# Mutating a nanobody against stage VI sporulation protein F

Target, stage VI sporulation protein F from Paenibacillaceae: MRYVEYGISPELVQAVKERLKDPGLREQVKAMLQGVTKEHLQHPAAIRQLIASVSYVIDIAIDEQQTASITQFVLDQKIDPNNMFHLIKLWGMFR

Starting nanobody, numbered sequentially along the chain: QVKLEESGGGLVQAGRSLRLSCAASEHLEYVLLLGWFRQAPGKERESVAVIRYDSSITSYADSVKGRFTISRDNAKKTLYLQMNSLKPEDTAVYYCAAFRLGPDLSTSWGQGTQVTVSS

A model of the two together, with the target as the first chain:
């Protein structure tokens, strides 16, 4: 299922990709996500906090509608951060 | 920018081992994941083993768990696949791949190396 079907803005996705070209920002975001578990990614409040934290680090405003759309997308994907095949599948969705 | 070259394929009897290598020609900037994929005749390319670039976390296809081991040598910029207890079902062209986060998400592929397992 494509992220656009959740109402996630392609413009937002492109802006995030652009910011993450910076190795320093990429390392900060990776550090922020260190320790995130499968259980965290099934809890809406934890997902919302992660979105807010990433938004702050990469200096991209993410409004409430986009936050809600991203949260539902993450819940539906049932992401296990330790399953690299899940990450590859997500990779294909954001190409 | 990133060029990948596989080696180590060949014809081998079932039950024996092969070690595949994948050499990177340049720096692995922006690489998030490295992996081995395979494609058997008439089938789609499938993931075999993947390693997260900045850690030792790995994932394996069920069909190869316990038999194959992915690893890398950072000093030599080389990705390996140790393939033990080979079966005829493992016959395929094996590709290494690098998954990068840049202006667009991109994937670099090697040319492939043939592995043929005879019974």
């Amino acid at each position: 299922m494509r992220y656009v079907e959740y109402g996630i803005s392609p413009e937002l996705v492109q802006a995030v990709k652009e910011r993450l070209k910076d190795p320093g920002l990429r390392e900060q975001v990776k550090a922020m996500l260190q320790g995130v578990t499968k259980e965290h990614l099934q809890h809406p409040a934890a997902i919302r906090q992660l979105i807010a934290s990433v938004s702050y680090v990469i200096d991209i405003a993410i409004d409430e509608q986009q936050t809600a759309s991203i949260t539902q997308f993450v819940l539906d994907q049932k992401i296990d951060p330790n399953n690299m095949f899940h990450l590859i599948k997500l990779w294909g969705m954001f190409r | 920018q990133v060029k990948l070259e596989e080696s180590g394929g060949g014809l081998v009897q079932a039950g024996r081992s092969l070690r595949l290598s994948c050499a990177a020609s340049e720096h692995l900037e922006y690489v998030l994941l490295l992996g081995w994929f395979r494609q058997a005749p008439g089938k789609e390319r499938e993931s075999v083993a993947v390693i997260r670039y900045d850690s030792s976390i790995t994932s394996y296809a069920d069909s190869v768990k316990g038999r194959f081991t992915i690893s890398r040598d950072n000093a030599k910029k080389t990705l390996y696949l140790q393939m033990n207890s080979l079966k005829p079902e493992d016959t395929a062209v094996y590709y290494c791949a690098a998954f990068r986060l840049g202006p667009d998400l991109s994937t670099s592929w090697g040319q492939g190396t043939q592995v043929t397992v005879s019974s």

Nothing was measured experimentally; all structures and binding effects were computational predictions.

## Step 1: Asp104Ser and Ser106Tyr

Together, the CDR3 mutations Asp104Ser and Ser106Tyr were predicted to diminish binding greatly. Asp104 had only grazed target Gln14, and Ser106 target Trp91, yet the variant could not be placed reliably on the target. Such light contacts did not explain the loss.

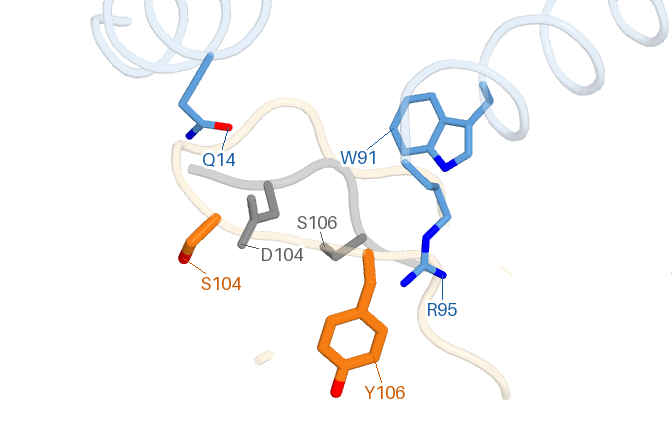
Asp104Ser and Ser106Tyr overlaid on the parent pose near target Gln14, Trp91 and Arg95, with old side chains gray, new ones orange and target residues blue. Each close-up shows one of several predicted models, with close polar atoms joined by dashes; a bond that most other predictions lack is treated as absent in the text.

## Step 2: Ile57Phe and Asp104Asn

With Ile57Phe in CDR2 and Asp104Asn in CDR3, computed binding went down sharply. Ile57 had rested against target Asn82 and Met84, but the variant had no dependable pose. Either the bulkier ring or the lost charge could have been responsible.

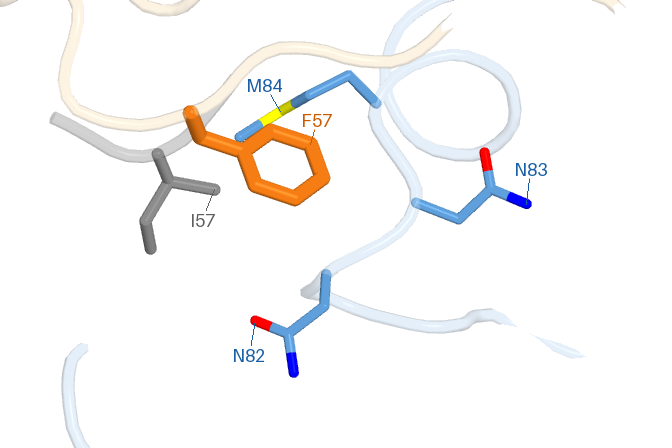
Ile57Phe beside target Asn82, Asn83 and Met84.

## Step 3: Pro103Tyr

Pro103Tyr, in CDR3, greatly reduced predicted binding. The proline had lain against target Lys21, whereas the tyrosine variant found no convincing placement. Proline restricts the backbone, so its removal may have changed the loop's shape.

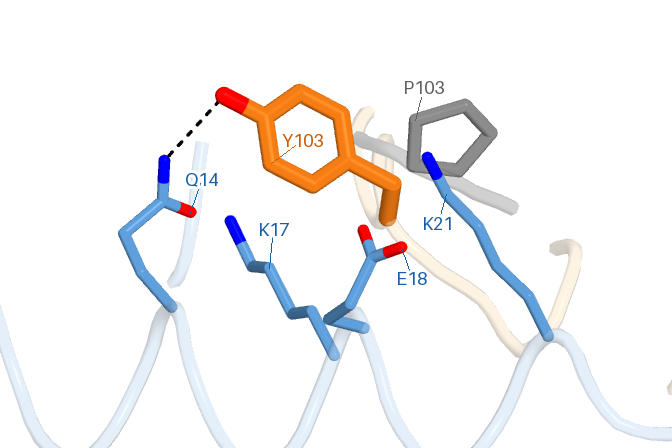
Pro103Tyr with target Gln14, Lys17, Glu18 and Lys21.

## Step 4: Leu101Glu

Leu101Glu, in CDR3, was predicted to boost binding and entered the parent sequence. Leucine had simply leaned on target Arg26; glutamate lay against both Arg26 and Lys30 and formed salt bridges with them. Pairing with this basic helical patch apparently outweighed the nearby like charge of target Glu27. Elsewhere, binder Asp104 gained a salt bridge to target Lys21, and binder Leu33 reached target Ile88.

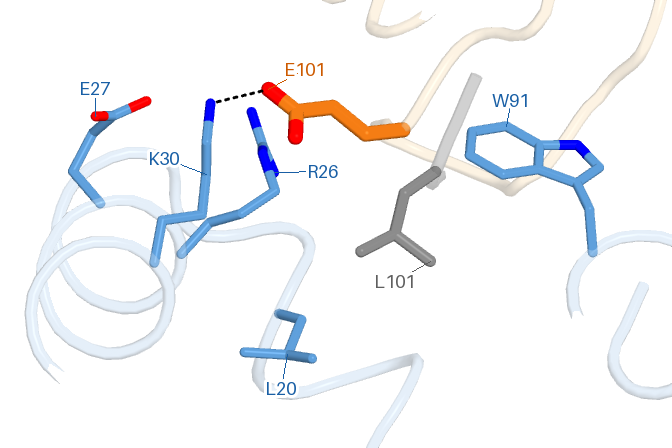
Leu101Glu among target Arg26, Glu27, Lys30 and Trp91.

## Step 5: Ile57Arg

After Ile57Arg in CDR2, computed binding went up, and the mutation was kept. In the parent sequence, isoleucine had only brushed target Asn82 and Met84. Arginine packed against both and hydrogen-bonded to Asn82, suggesting that a long, flexible side chain with a polar tip suited this junction of loop and helix.

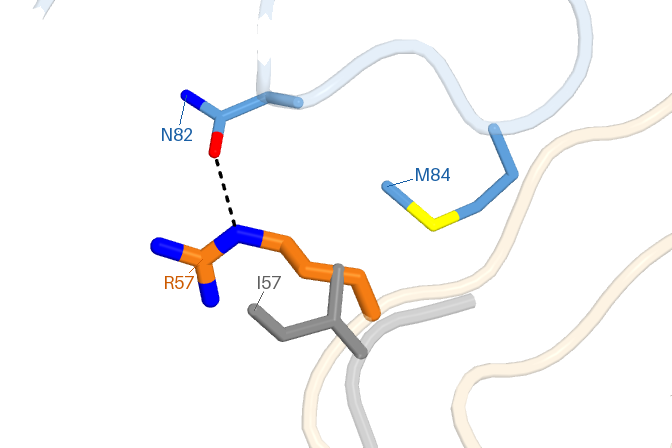
Ile57Arg next to target Asn82 and Met84.

## Step 6: Pro103Tyr

Pro103Tyr, now made in the updated parent sequence, was predicted to diminish binding severely. Proline had made glancing contact with target Lys21 and Arg26; tyrosine settled against Lys21, and binder Phe37 met target Ile88. However, the salt bridge from binder Asp104 to Lys21 disappeared, perhaps because the loop had shifted.

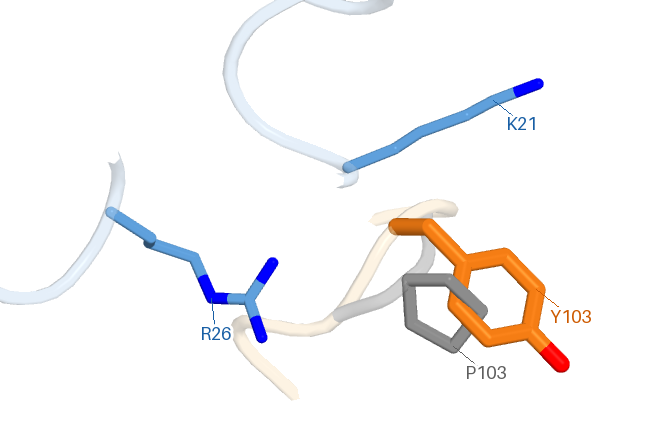
Pro103Tyr near target Lys21 and Arg26.

## Step 7: Tyr30Asn and Glu101Asp

Tyr30Asn in CDR1 and Glu101Asp in CDR3 improved predicted binding, and both were carried forward. Tyr30 had skimmed target Pro23 and Arg26, while asparagine hydrogen-bonded to Arg26. Glu101 had by then retained its salt bridge only to target Lys30; the shorter aspartate bridged to both Arg26 and Lys30 and touched target Trp91. Binder Pro103 also settled back against target Lys21. Both mutations plausibly helped engage Arg26, but their contributions could not be separated.

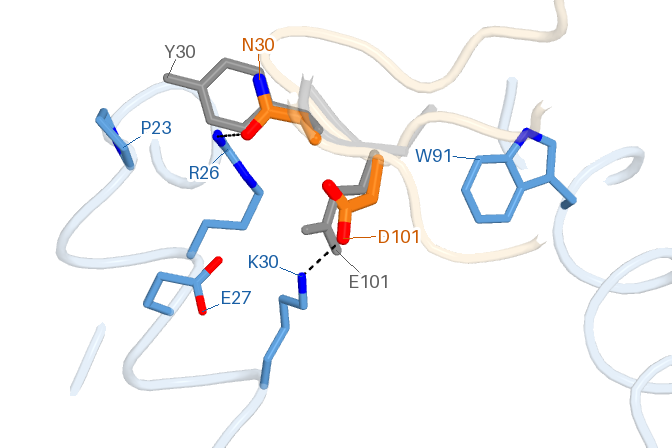
Tyr30Asn and Glu101Asp with target Pro23, Arg26, Glu27, Lys30 and Trp91.

## Step 8: Phe99Ile

Phe99Ile, in CDR3, sent computed binding steeply down. The phenyl ring had nestled against target Ile88 and Trp91, and without it no trustworthy complex emerged. Isoleucine is also hydrophobic, so the ring's reach and flat shape probably mattered.

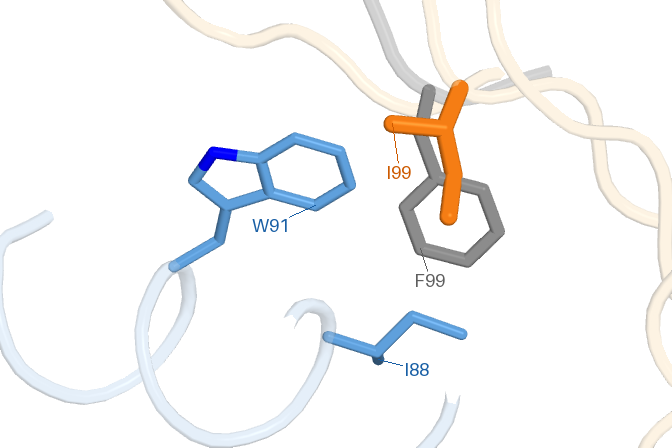
Phe99Ile beside target Ile88 and Trp91.

## Step 9: Thr107Ser

With Thr107Ser in CDR3, predicted binding was improved, giving a new parent sequence. Threonine had by then scarcely reached target Trp91, whereas serine sat against it. Binder Arg100 gained a backbone hydrogen bond to Trp91 and binder Asp101 packed against target Arg26, although binder Leu32 lost its Trp91 contact. Removing a methyl group may have let the loop fit more closely around the indole.

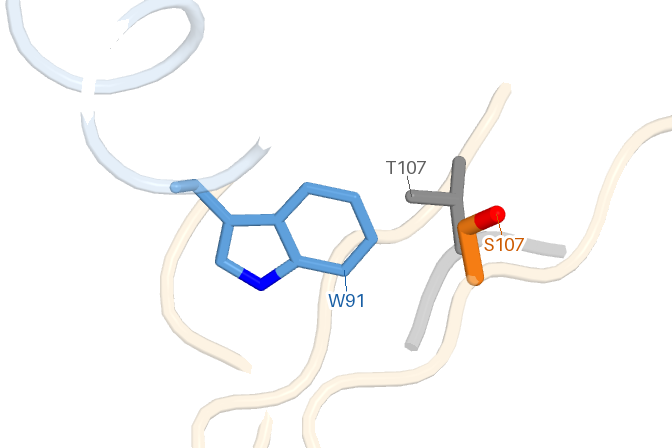
Thr107Ser next to target Trp91.

## Step 10: Arg57Leu and Leu105Glu

Combining Arg57Leu in CDR2 with Leu105Glu in CDR3 strongly reduced predicted binding. Leu57 kept contact with target Met84 but lost the hydrogen bond to Asn82. Leu105 had lain against target Trp91, Phe94 and Arg95; glutamate merely grazed Trp91 and Arg95. Among other shifts, CDR3 gained contacts with target Lys17 and Arg95, while binder Asn30 lost its hydrogen bond to target Arg26. A carboxylate probably suited the aromatic patch poorly, though neither mutation was tested alone.

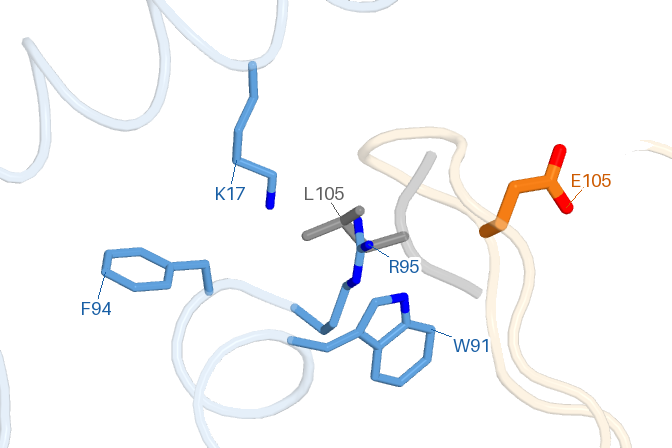
Leu105Glu with target Lys17, Trp91, Phe94 and Arg95.

## Step 11: Val50Thr

Val50Thr, in CDR2, was predicted to diminish binding greatly. Valine had fitted against target Met84, Phe85 and Ile88, and the variant's placement was uncertain. Since threonine is nearly the same shape, the likely cost was putting a hydroxyl against a hydrophobic surface.

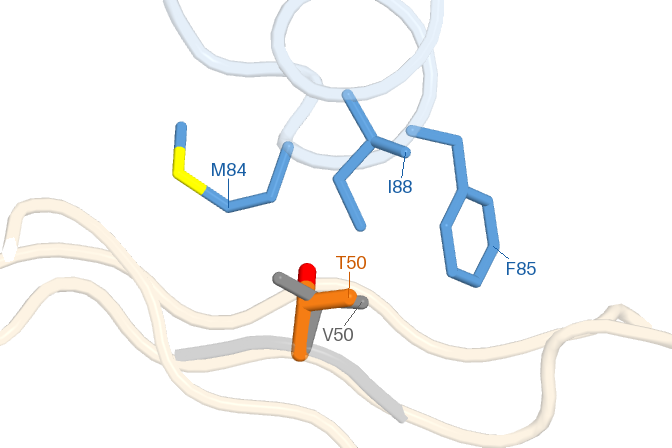
Val50Thr overlaid on the parent pose near target Met84, Phe85 and Ile88.

## Step 12: Asn30Leu and Asp54Lys

With Asn30Leu in CDR1 and Asp54Lys in CDR2, computed binding went far down. Leucine gave up the hydrogen bond to target Arg26 without finding a stable contact, and neither residue at binder position 54 engaged the target consistently. Contacts around target Trp91 also rearranged. The missing hydrogen bond, or added positive charge near the basic patch, might have contributed.

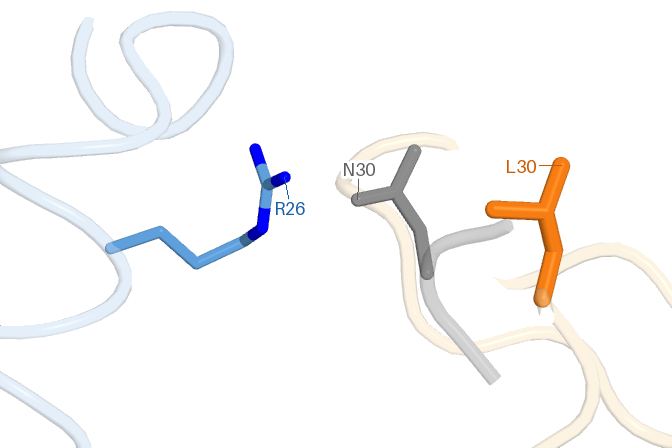
Asn30Leu beside target Arg26.

## Step 13: Arg100Glu

Arg100Glu, in CDR3, left predicted binding much reduced. The backbone hydrogen bond to target Trp91 survived, but binder Asp101 lost its packing and salt bridge with target Arg26, and binder Asp104 its bridge to target Lys21. The effect seemed indirect: another acid in an already acidic loop may have displaced its neighbors.

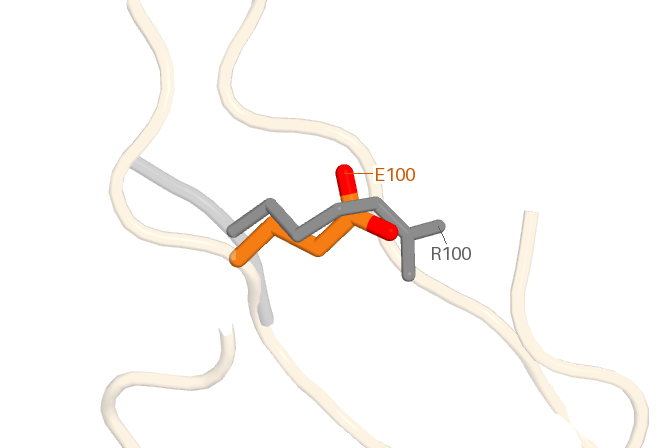
Arg100Glu, with no target residue close enough to be drawn.

## Step 14: Pro103Lys

Pro103Lys was predicted to diminish binding. Lysine only brushed target Lys21, where proline had packed, and binder Asp104 again lost its salt bridge to that residue. As with tyrosine, this suggested that proline helped hold CDR3 in shape.

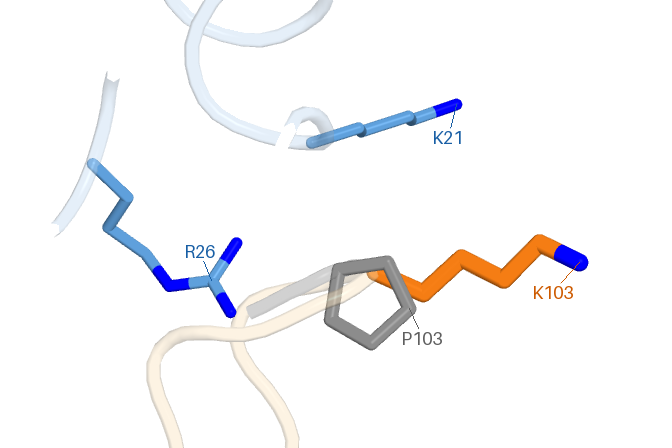
Pro103Lys near target Lys21 and Arg26.

## Step 15: Val50Ser

Following Val50Ser, computed binding went down heavily. Serine still touched target Phe85 but no longer reached Met84 or Ile88. Taken with the threonine result, this pointed to a need for nonpolar bulk here.

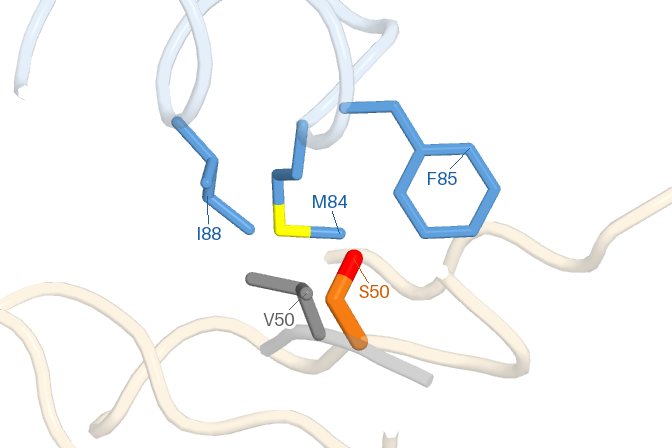
Val50Ser with target Met84, Phe85 and Ile88.

## Step 16: Asp54Glu

Asp54Glu, in CDR2, left predicted binding essentially unchanged and was not kept. Aspartate had lacked a lasting contact; the longer glutamate formed a salt bridge with target Lys30 but also approached target Glu27, while binder Asp101 lost its packing against target Arg26. Gains and losses may have cancelled.

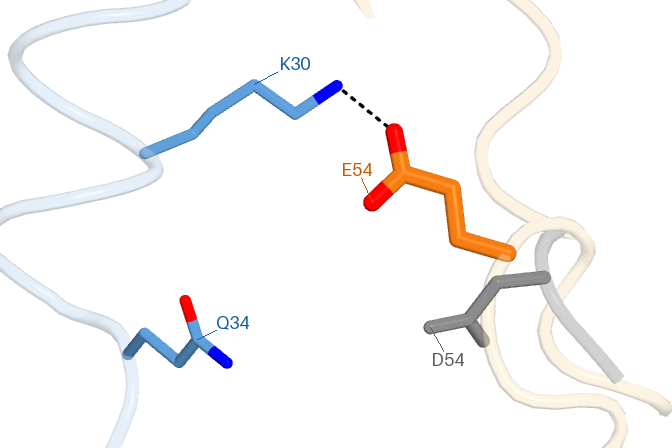
Asp54Glu beside target Lys30 and Gln34.

## Step 17: Pro103Tyr

Pro103Tyr, made in the parent sequence that now carried Asn30, Asp101 and Ser107, greatly reduced predicted binding. Like proline, tyrosine rested on target Lys21, but binder Asp104 lost its salt bridge there and binder Asp101 its packing against target Arg26. Preserving the local contact apparently could not replace proline's hold on the loop.

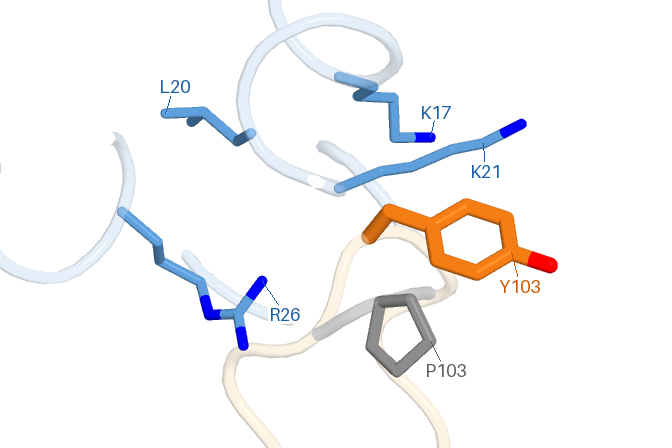
Pro103Tyr among target Lys17, Leu20, Lys21 and Arg26.

## Step 18: Asp101Pro

With Asp101Pro, computed binding went down drastically. Aspartate, though near target Glu27, had formed salt bridges with Arg26 and Lys30, and the proline variant could not be positioned with confidence. Losing the charge and constraining the backbone probably both counted.

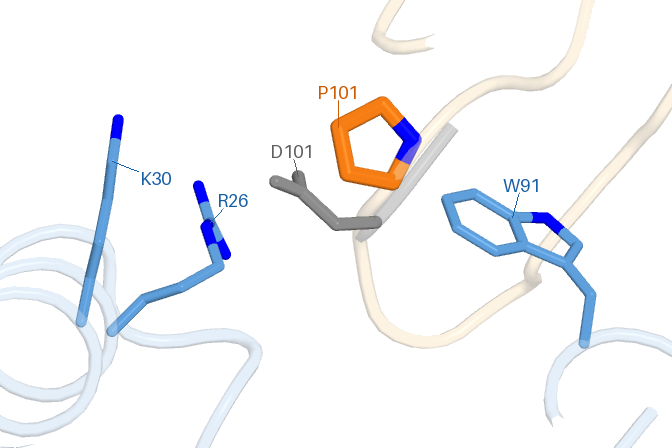
Asp101Pro with target Arg26, Lys30 and Trp91.

## Step 19: Ser106Arg

After Ser106Arg in CDR3, predicted binding was about the same, and the parent sequence was retained. Both side chains only skimmed target Trp91, so arginine seemed to be tolerated without adding anything.

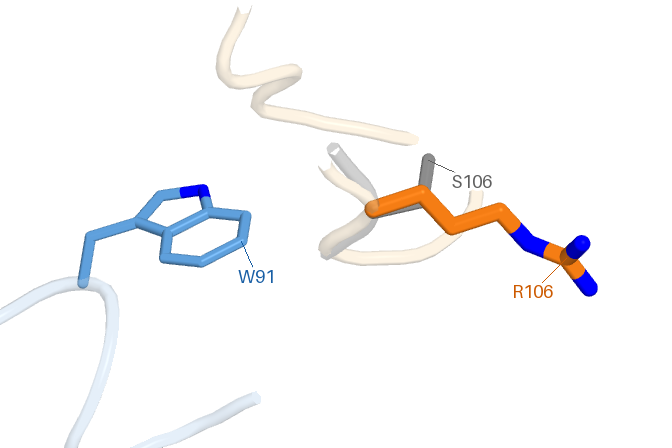
Ser106Arg near target Trp91.

## The final design

The best design came from step 9 and carried Tyr30Asn, Ile57Arg, Leu101Asp (by way of glutamate) and Thr107Ser. Its predicted binding was greatly improved over the start, and its interface was modelled with confidence.

Final sequence: QVKLEESGGGLVQAGRSLRLSCAASEHLENVLLLGWFRQAPGKERESVAVIRYDSSRTSYADSVKGRFTISRDNAKKTLYLQMNSLKPEDTAVYYCAAFRDGPDLSSSWGQGTQVTVSS

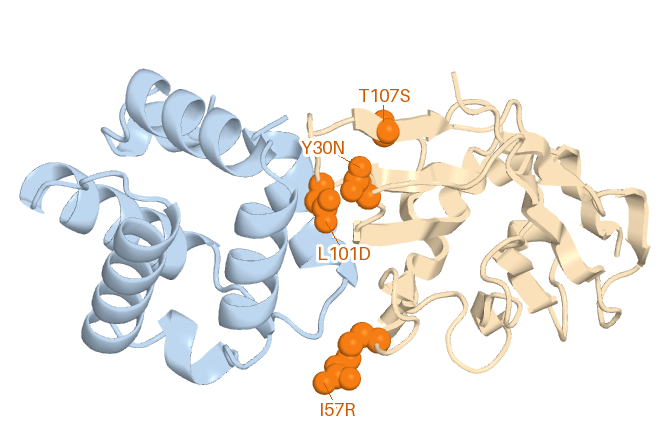
The whole final complex, with the target pale blue, the binder pale orange and side chains that differ from the start as orange spheres.

## What this target wants from a binder

The predictions favored nonpolar side chains against the target's hydrophobic residues: binder Val50 on Met84, Phe85 and Ile88, an aromatic Phe99 on Ile88 and Trp91, and probably Leu105 on Trp91 and Phe94. Beside Trp91, a small serine was preferred to threonine at binder position 107.

Around this core, they favored polar partners: an acid at binder position 101 for target Arg26 and Lys30, Asp104 for target Lys21, and a long hydrogen-bond donor, Arg57, for target Asn82. Binder Asn30 supplied a hydrogen bond to Arg26, though its effect was never isolated.

The predictions disfavored a hydroxyl at binder position 50, isoleucine in place of the ring at 99, an acid at 100, proline at 101 and either replacement tried for Pro103. A new contact was no guarantee of better computed binding, especially when the CDR3 salt bridges were lost along the way.